# Nanobody mutations against a cation diffusion facilitator family protein

The target was a cation diffusion facilitator family protein from Gammaproteobacteria.

Target sequence: MLAFTAFLLARETKGLLIGEPAHAHVTDSLLRIAASDPDVRAANGVFTMQMGPNQVVAALSAEFEDSRTTPQIEACVGRIEAAAKQQHPELTALFIKPQTPETWRAQRAQIESGAKTE

Starting nanobody, numbered sequentially along the chain: QVQLVESGGGLVQPGRSLRLSCAASGYTFRYHPMAWYRQAPGKQRELVASINYGGTTKYADSVKGRFTISRDNGKNTVYLQMNSLKPEDTAVYYCNVYGYDYWGQGTQVTVSS

Structure prediction before any mutation:
């Protein structure tokens, strides 16, 4: 009993320390939720950060369909946030950034380069 | 790696139909918008149709009402149903993933009597 429990806890702690791979399920789910909304043109990607054992913060990059009004975009964001928090109770915050795929790729490359220099 | 494999092209008479397919292999970004482009000899590549993951579609004016883009998100495959084909639809048709420079080899569509 104790050895099995300790193994499970150690495995989850290791996932927290490794980062991004431990959040693959959340990342895939957030992309699917956002991309399924008719007002989202493209769900570009997700950054996640583990804030505690059961507390995750995520940032989702998305491009919205053209000719949408500010209220329509706000409603879209609200739907995505609600669905995301319902499916992922550990998600304490989700930030949705309007962004083109090109800018997302450039920003991701910048973040990876900065991480290597630390 | 990403591979896009187009299929379904051929030689058909005016007024007939063809259905193009594009299968993405080695690629798991099934949530991205997909598009069909075409390029006739001596002309620039033009957008024919696009569809996002949620099913929102856009069409070039020249094909509205005749072509229908659809996707099967479970198979990571996009389709272009081309009805009432005209000689001016003759081109190489390419599948593309929006926001990436990933292109297939293309499939030739020739509409001739």
């Amino acid at each position: 009993m104790l050895a099995f429990t300790a193994f499970l806890l150690a495995r989850e702690t290791k996932g927290l320390l490794i980062g991004e791979p431990a959040h693959a399920h959340v990342t895939d789910s957030l992309l699917r939720i956002a991309a399924s909304d008719p007002d989202v043109r493209a769900a570009n990607g997700v950054f996640t950060m583990q804030m505690g054992p059961n507390q995750v913060v995520a940032a989702l990059s998305a491009e919205f369909e053209d000719s949408r009004t500010t209220p329509q975009i706000e409603a879209c964001v609200g739907r995505i946030e609600a669905a995301a928090k319902q499916q992922h109770p550990e998600l304490t915050a989700l930030f949705i950034k309007p962004q083109t795929p090109e800018t997302w790729r450039a920003q991701r490359a910048q973040i990876e380069s900065g991480a290597k220099t630390e | 790696q990403v591979q896009l494999v187009e299929s379904g092209g051929g030689l058909v008479q005016p007024g007939r139909s063809l259905r193009l397919s594009c299968a993405a292999s080695g690629y798991t970004f099934r949530y991205h918008p997909m598009a069909w482009y075409r390029q006739a000899p001596g002309k620039q590549r033009e957008l024919v149709a696009s569809i996002n993951y949620g099913g929102t579609t856009k069409y070039a004016d020249s094909v509205k009402g005749r072509f229908t883009i659809s996707r099967d998100n479970g198979k990571n495959t996009v389709y272009l149903q081309m009805n009432s084909l005209k000689p001016e639809d003759t081109a190489v048709y390419y599948c593309n993933v929006y926001g990436y420079d990933y292109w297939g080899q293309g499939t030739q569509v020739t509409v001739s009597s």

Nothing here was measured; all structures and outcomes were computed predictions.

## 1. Y31F/N52S

When Y31F/N52S was applied, predicted binding fell sharply. In the starting binder, Tyr31 of CDR1 hydrogen-bonded to target Asp28 and lay along a helix at Leu31, Arg32 and Ala35. Asn52 of CDR2 bonded to the target's Val40 backbone and Glu65 and touched Arg41. The variant could not be placed reliably, so the lost hydroxyl, the shortened polar side chain or both may have been responsible. The starting design remained the running best.

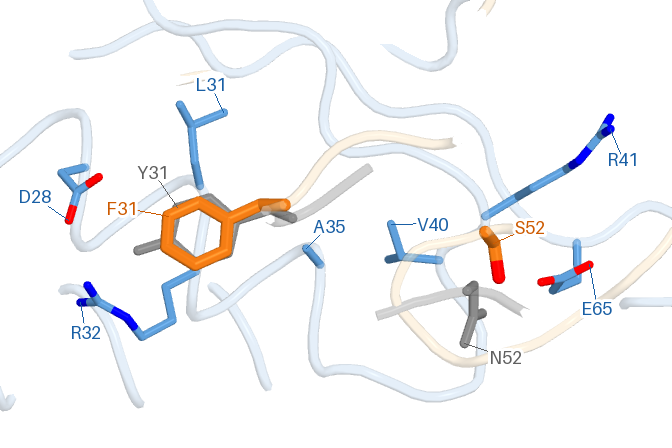
Y31F/N52S, with old side chains in gray, new ones in orange and target residues, including Asp28, Val40 and Glu65, in blue. Each close-up shows one of several predicted models, with close polar atoms joined by dashes; the text counts only contacts that most of the models share.

## 2. Y98D

What Y98D produced was essentially unaltered predicted binding. Tyr98 of CDR3 had rested against target Arg41, Glu63 and Pro101, hydrogen-bonding to Glu63. Aspartate traded these contacts for a salt bridge with Arg41, while binder Tyr31 gained a backbone hydrogen bond with target Ala43. Gains and losses apparently balanced, and the mutation was not kept.

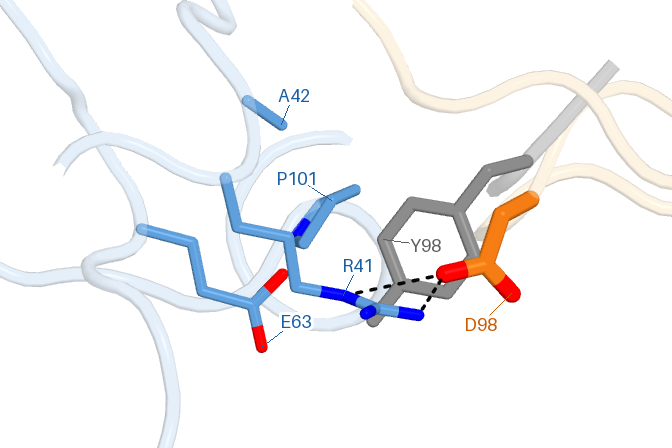
Y98D beside target Arg41, Glu63 and Pro101.

## 3. Y98G

The verdict on Y98G was that it bound better in the model, and it became the running best. Glycine made no lasting contact itself. In CDR1, however, Tyr31 gained the backbone bond with target Ala43 while losing its packing against Asp28, and binder His32 reached target Ala42 and Asn44. Removing the ring may have let CDR1 settle against this strand, as aspartate had partly allowed, but without adding charge.

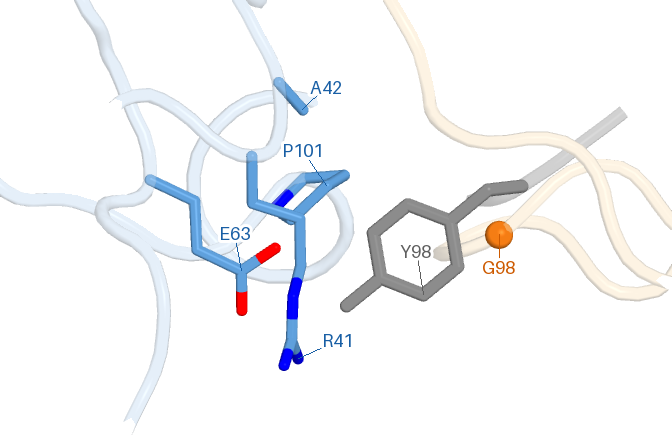
Y98G with target Arg41, Ala42, Glu63 and Pro101.

## 4. G99I

Taken alone, G99I was predicted to bind far less tightly than the running best, and was dropped. The backbone of Gly99 in CDR3 had hydrogen-bonded to target Arg105. Isoleucine instead lay against target Asn44, Pro101 and Trp104, while CDR2 lost hydrogen bonds to the target backbone at Ala35 and Pro38. The added bulk perhaps won local packing at the expense of fit elsewhere.

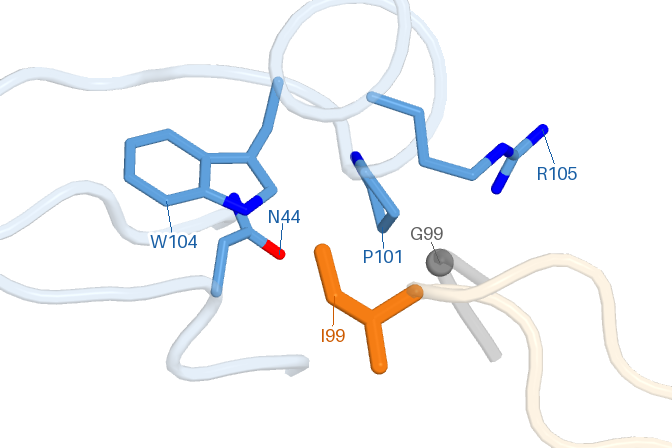
G99I near target Asn44, Pro101, Trp104 and Arg105, with the old binder laid onto the new pose.

## 5. Y53K

Under Y53K, modelled binding was much worse, so tyrosine stayed. Tyr53 of CDR2 had covered target Ala35 and Ser36 at the end of the helix. No dependable pose emerged for the variant, but a flexible, charged lysine was plausibly a poor substitute for a flat ring over such small residues.

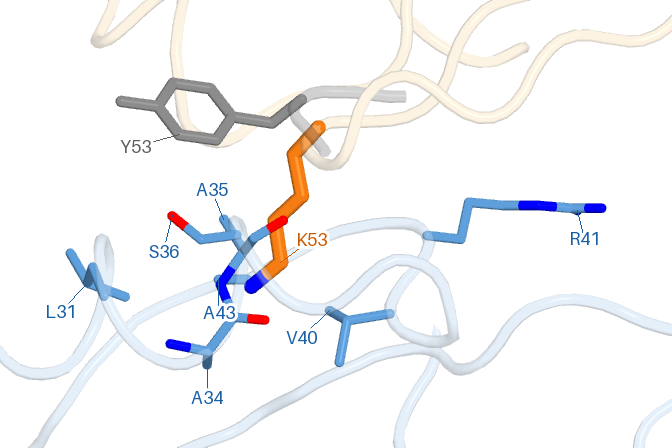
Y53K laid onto the earlier design's pose, near target Ala35 and Ser36.

## 6. Y31V

With Y31V applied, predicted binding went down steeply, and the running best stood. Binder Tyr31 had linked the target's helix, from Asp28 to Ala35, with its strand at Ala43. Valine could in principle keep the backbone bond but lacked the ring's reach and its hydroxyl. That explanation remained an inference, because the variant's placement was uncertain.

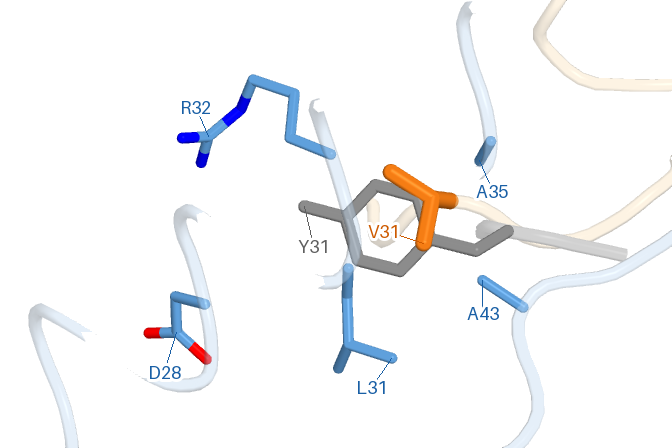
Y31V with target Asp28, Leu31, Arg32, Ala35 and Ala43.

## 7. Y31V/Y53L

What Y31V/Y53L produced was far weaker computed binding, and neither mutation was kept. Without the tyrosines that had lain on the target helix, the nanobody adopted a different pose. Its Val31 only grazed target Arg79, and its Leu53 found no consistent partner. Aliphatic side chains seemed unable to hold the original site, although Y31V had been very damaging even alone.

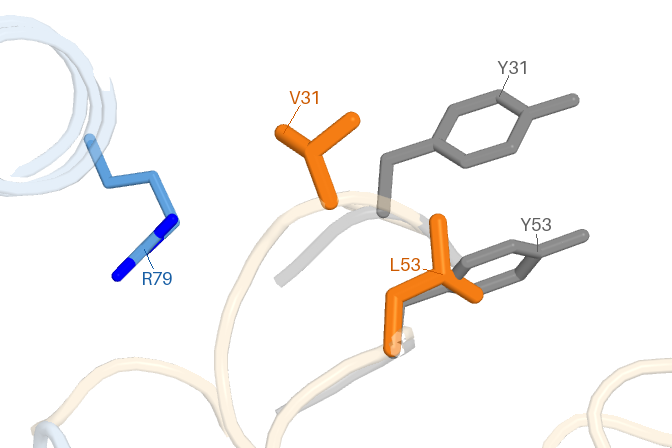
Y31V/Y53L and target Arg79, with the old binder laid onto the new pose.

## 8. Y100N

The result for Y100N was better predicted binding, making it the running best, with Y98G carried along. Tyr100 of CDR3 had leaned on target Arg105. Asparagine made no persistent contact, and the backbone bond from binder Gly99 to Arg105 also disappeared. The contacts did not explain the gain.

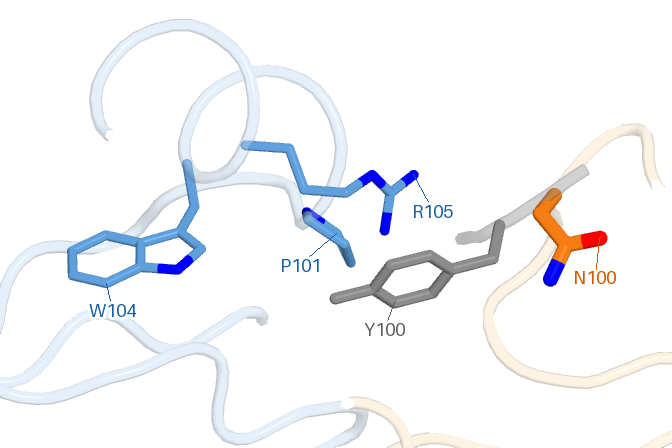
Y100N near target Pro101, Trp104 and Arg105.

## 9. G54P/T56S

Taken as a pair, G54P/T56S was expected to bind far less tightly than the running best, and was set aside. In CDR2, the Gly54 backbone had bonded to that of target Ala35, and Thr56 to the backbone of target Pro38. The variant had no trustworthy pose. Proline, rigid and lacking an amide hydrogen, may have disrupted the turn, but its effect could not be separated from the serine's.

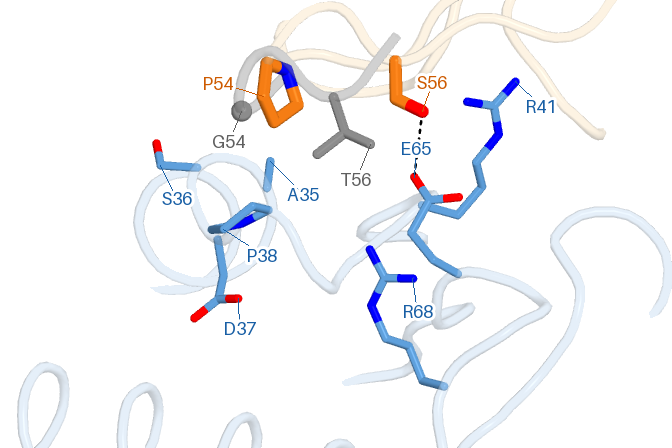
G54P/T56S beside target Ala35, Ser36, Asp37 and Pro38.

## 10. P33N/T56S

Under P33N/T56S, predicted binding was much worse, and the pair was discarded. Pro33 of CDR1 had sat against target Arg41 and Ala42. Asparagine added a backbone bond with Arg41 and a hydrogen bond to target Glu65. However, the pose shifted: binder Ser56 did not keep threonine's bond to target Pro38, and binder Asn52 let go of Pro38, Val40 and Arg41. The losses in CDR2 probably outweighed the new bonds.

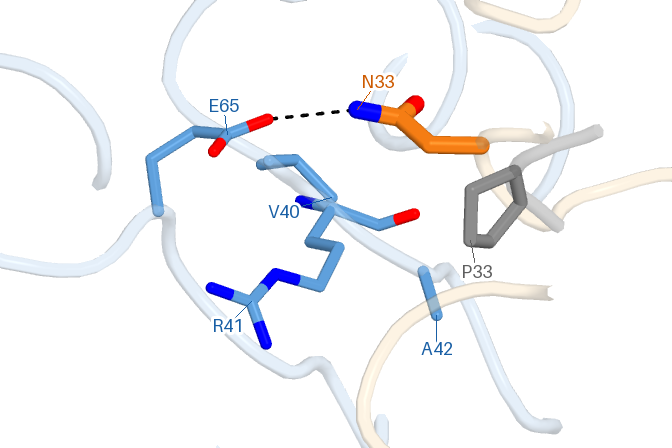
P33N with target Val40, Arg41, Ala42 and Glu65.

## 11. Y31L/K58R

When Y31L/K58R was introduced, computed binding dropped heavily, leaving the running best unchanged. Lys58 of CDR2 had formed salt bridges with target Glu65 and Asp66, close to the like-charged Arg41. Arginine preserved that charge, whereas leucine removed the ring and hydroxyl of binder Tyr31. The latter seemed the likelier cause, but neither mutation was isolated and the pose was unresolved.

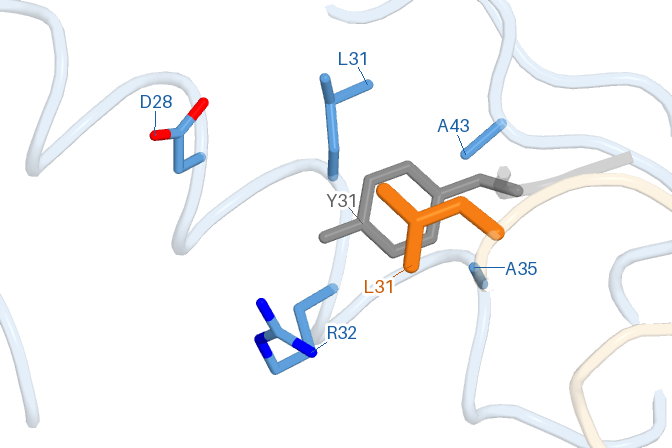
Y31L with target Asp28, Leu31, Arg32 and Ala35.

## 12. G98D

What G98D produced was about the same predicted binding, and it was not adopted. Binder Gly98 had only brushed target Glu102 and Arg105. Aspartate sat near the negative charge of target Glu63, this time with no salt bridge, and binder His32 lost its bond to target Asn44. These drawbacks apparently cost little.

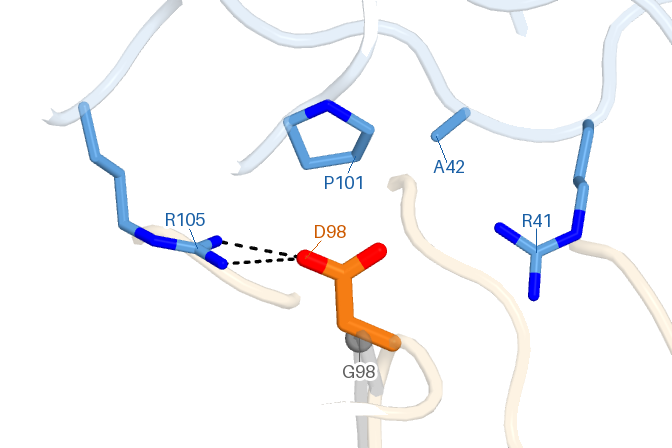
G98D near target Arg41, Ala42, Pro101 and Arg105.

## 13. T56S

Taken alone, T56S was predicted to bind much less tightly than the running best, so threonine stayed. Serine retained a hydroxyl yet lost the bond to the target's Pro38 backbone. Binder Asn52 also came off target Arg41, and binder Lys58 lost its salt bridge with Asp66. Threonine's methyl group may have oriented the hydroxyl and steadied CDR2. This mutation could have accounted for much of the loss in designs 9 and 10.

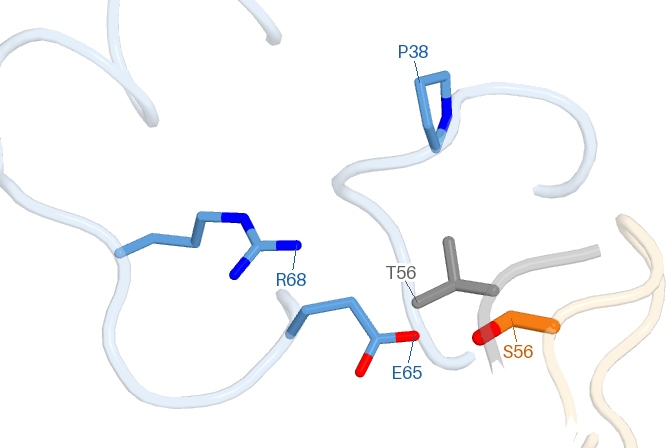
T56S beside target Pro38, Glu65 and Arg68.

## 14. Y53Q/K58R

Under Y53Q/K58R, modelled binding was far worse, and both were dropped. Glutamine removed the ring that had covered target Ala35 and Ser36, while arginine put a bulkier cation in place of the lysine facing target Glu65 and Asp66. No reliable complex emerged. The result resembled Y53K, suggesting a need for the ring, though K58R may have contributed.

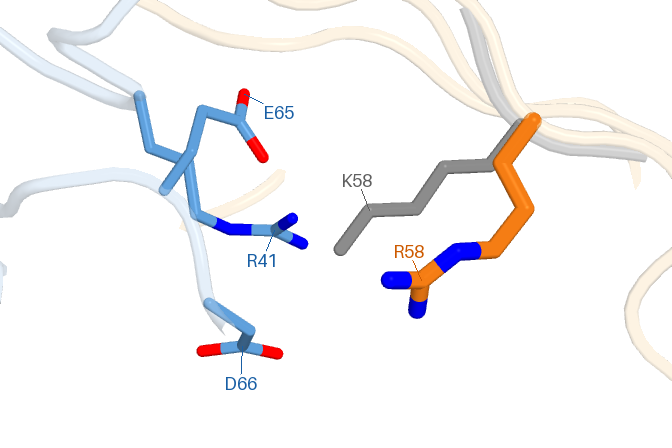
K58R near target Arg41, Glu65 and Asp66, with the variant laid onto the earlier design's pose.

## 15. P33S/G98D

When P33S/G98D was applied, predicted binding went up, and this design became the running best. Where binder Pro33 had only packed, Ser33 hydrogen-bonded to the backbone of target Arg41 through both its own backbone and its side chain. Binder Asp98 now formed a salt bridge with Arg41, despite nearby Glu63, and binder Gly99 regained its bond to target Arg105. Since G98D alone had changed little, the gain appeared to require serine, acting either by itself or together with the aspartate.

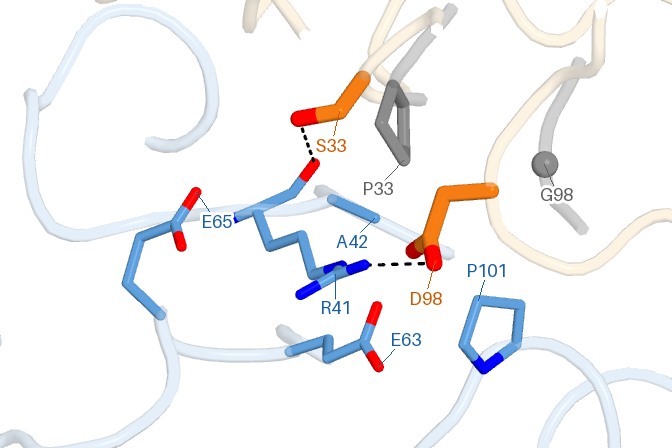
P33S/G98D with target Arg41, Ala42, Glu63 and Glu65.

## 16. G54R

What G54R produced was much weaker predicted binding, and it was rejected. Binder Gly54 had lightly touched target Ala35 and Ser36. Arginine bonded to the target backbone at Asp37, Pro38 and Val40 and formed a salt bridge with Glu65. The pose moved, however, costing binder His32 its packing on target Ala42 and Pro101, and binder Ser33 its backbone pairing with Arg41. Making room for the long side chain probably displaced CDR1.

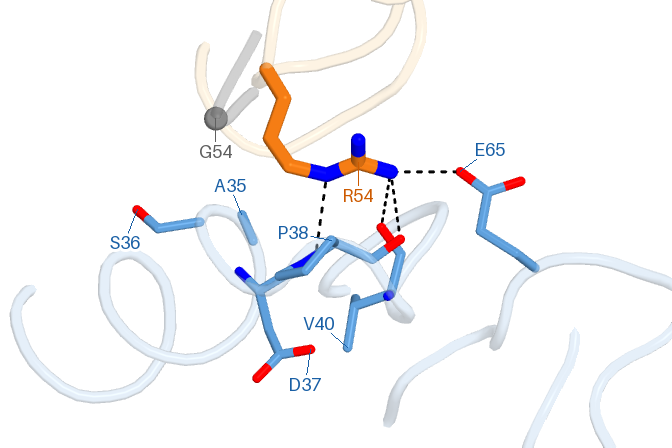
G54R beside target Ser36, Asp37, Pro38, Val40 and Glu65.

## The best design and what the target favored

The best overall was design 15, carrying P33S/Y98D/Y100N relative to the start. It was predicted to bind far better than the starting nanobody, with a confidently modelled interface.

Final sequence: QVQLVESGGGLVQPGRSLRLSCAASGYTFRYHSMAWYRQAPGKQRELVASINYGGTTKYADSVKGRFTISRDNGKNTVYLQMNSLKPEDTAVYYCNVDGNDYWGQGTQVTVSS

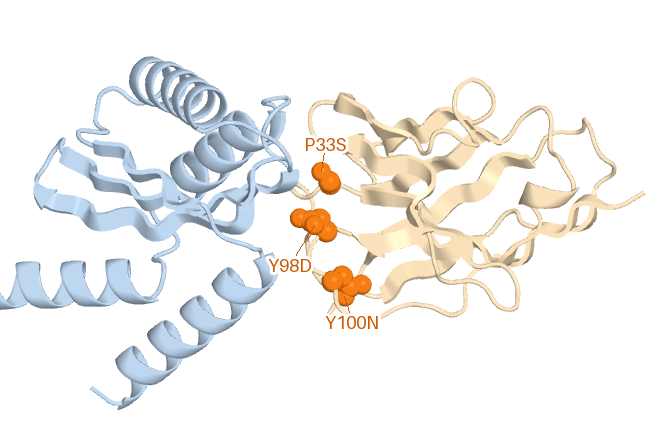
The final complex, with the target in pale blue, the binder in pale orange and side chains differing from the start as orange spheres.

The predictions favored tyrosines at binder positions 31 and 53, covering the target helix around Arg32 and Ala35, with Tyr31 and binder Arg30 engaging target Asp28. Along the adjoining loop and strand, they favored compact polar side chains: binder Asn52 bonding to the Asp37 and Val40 backbone, Thr56 against Pro38, and Ser33 bonding to the Arg41 backbone. Alongside Ser33, binder Asp98 complemented the charge of Arg41. CDR3 did not need its tyrosines at 98 and 100, where smaller residues served.

The predictions argued against replacing binder Tyr31 or Tyr53, trimming Thr56 to serine, or putting bulky residues at Gly54 or Gly99. New local contacts did not pay when CDR1 or CDR2 lost its hold on the target backbone.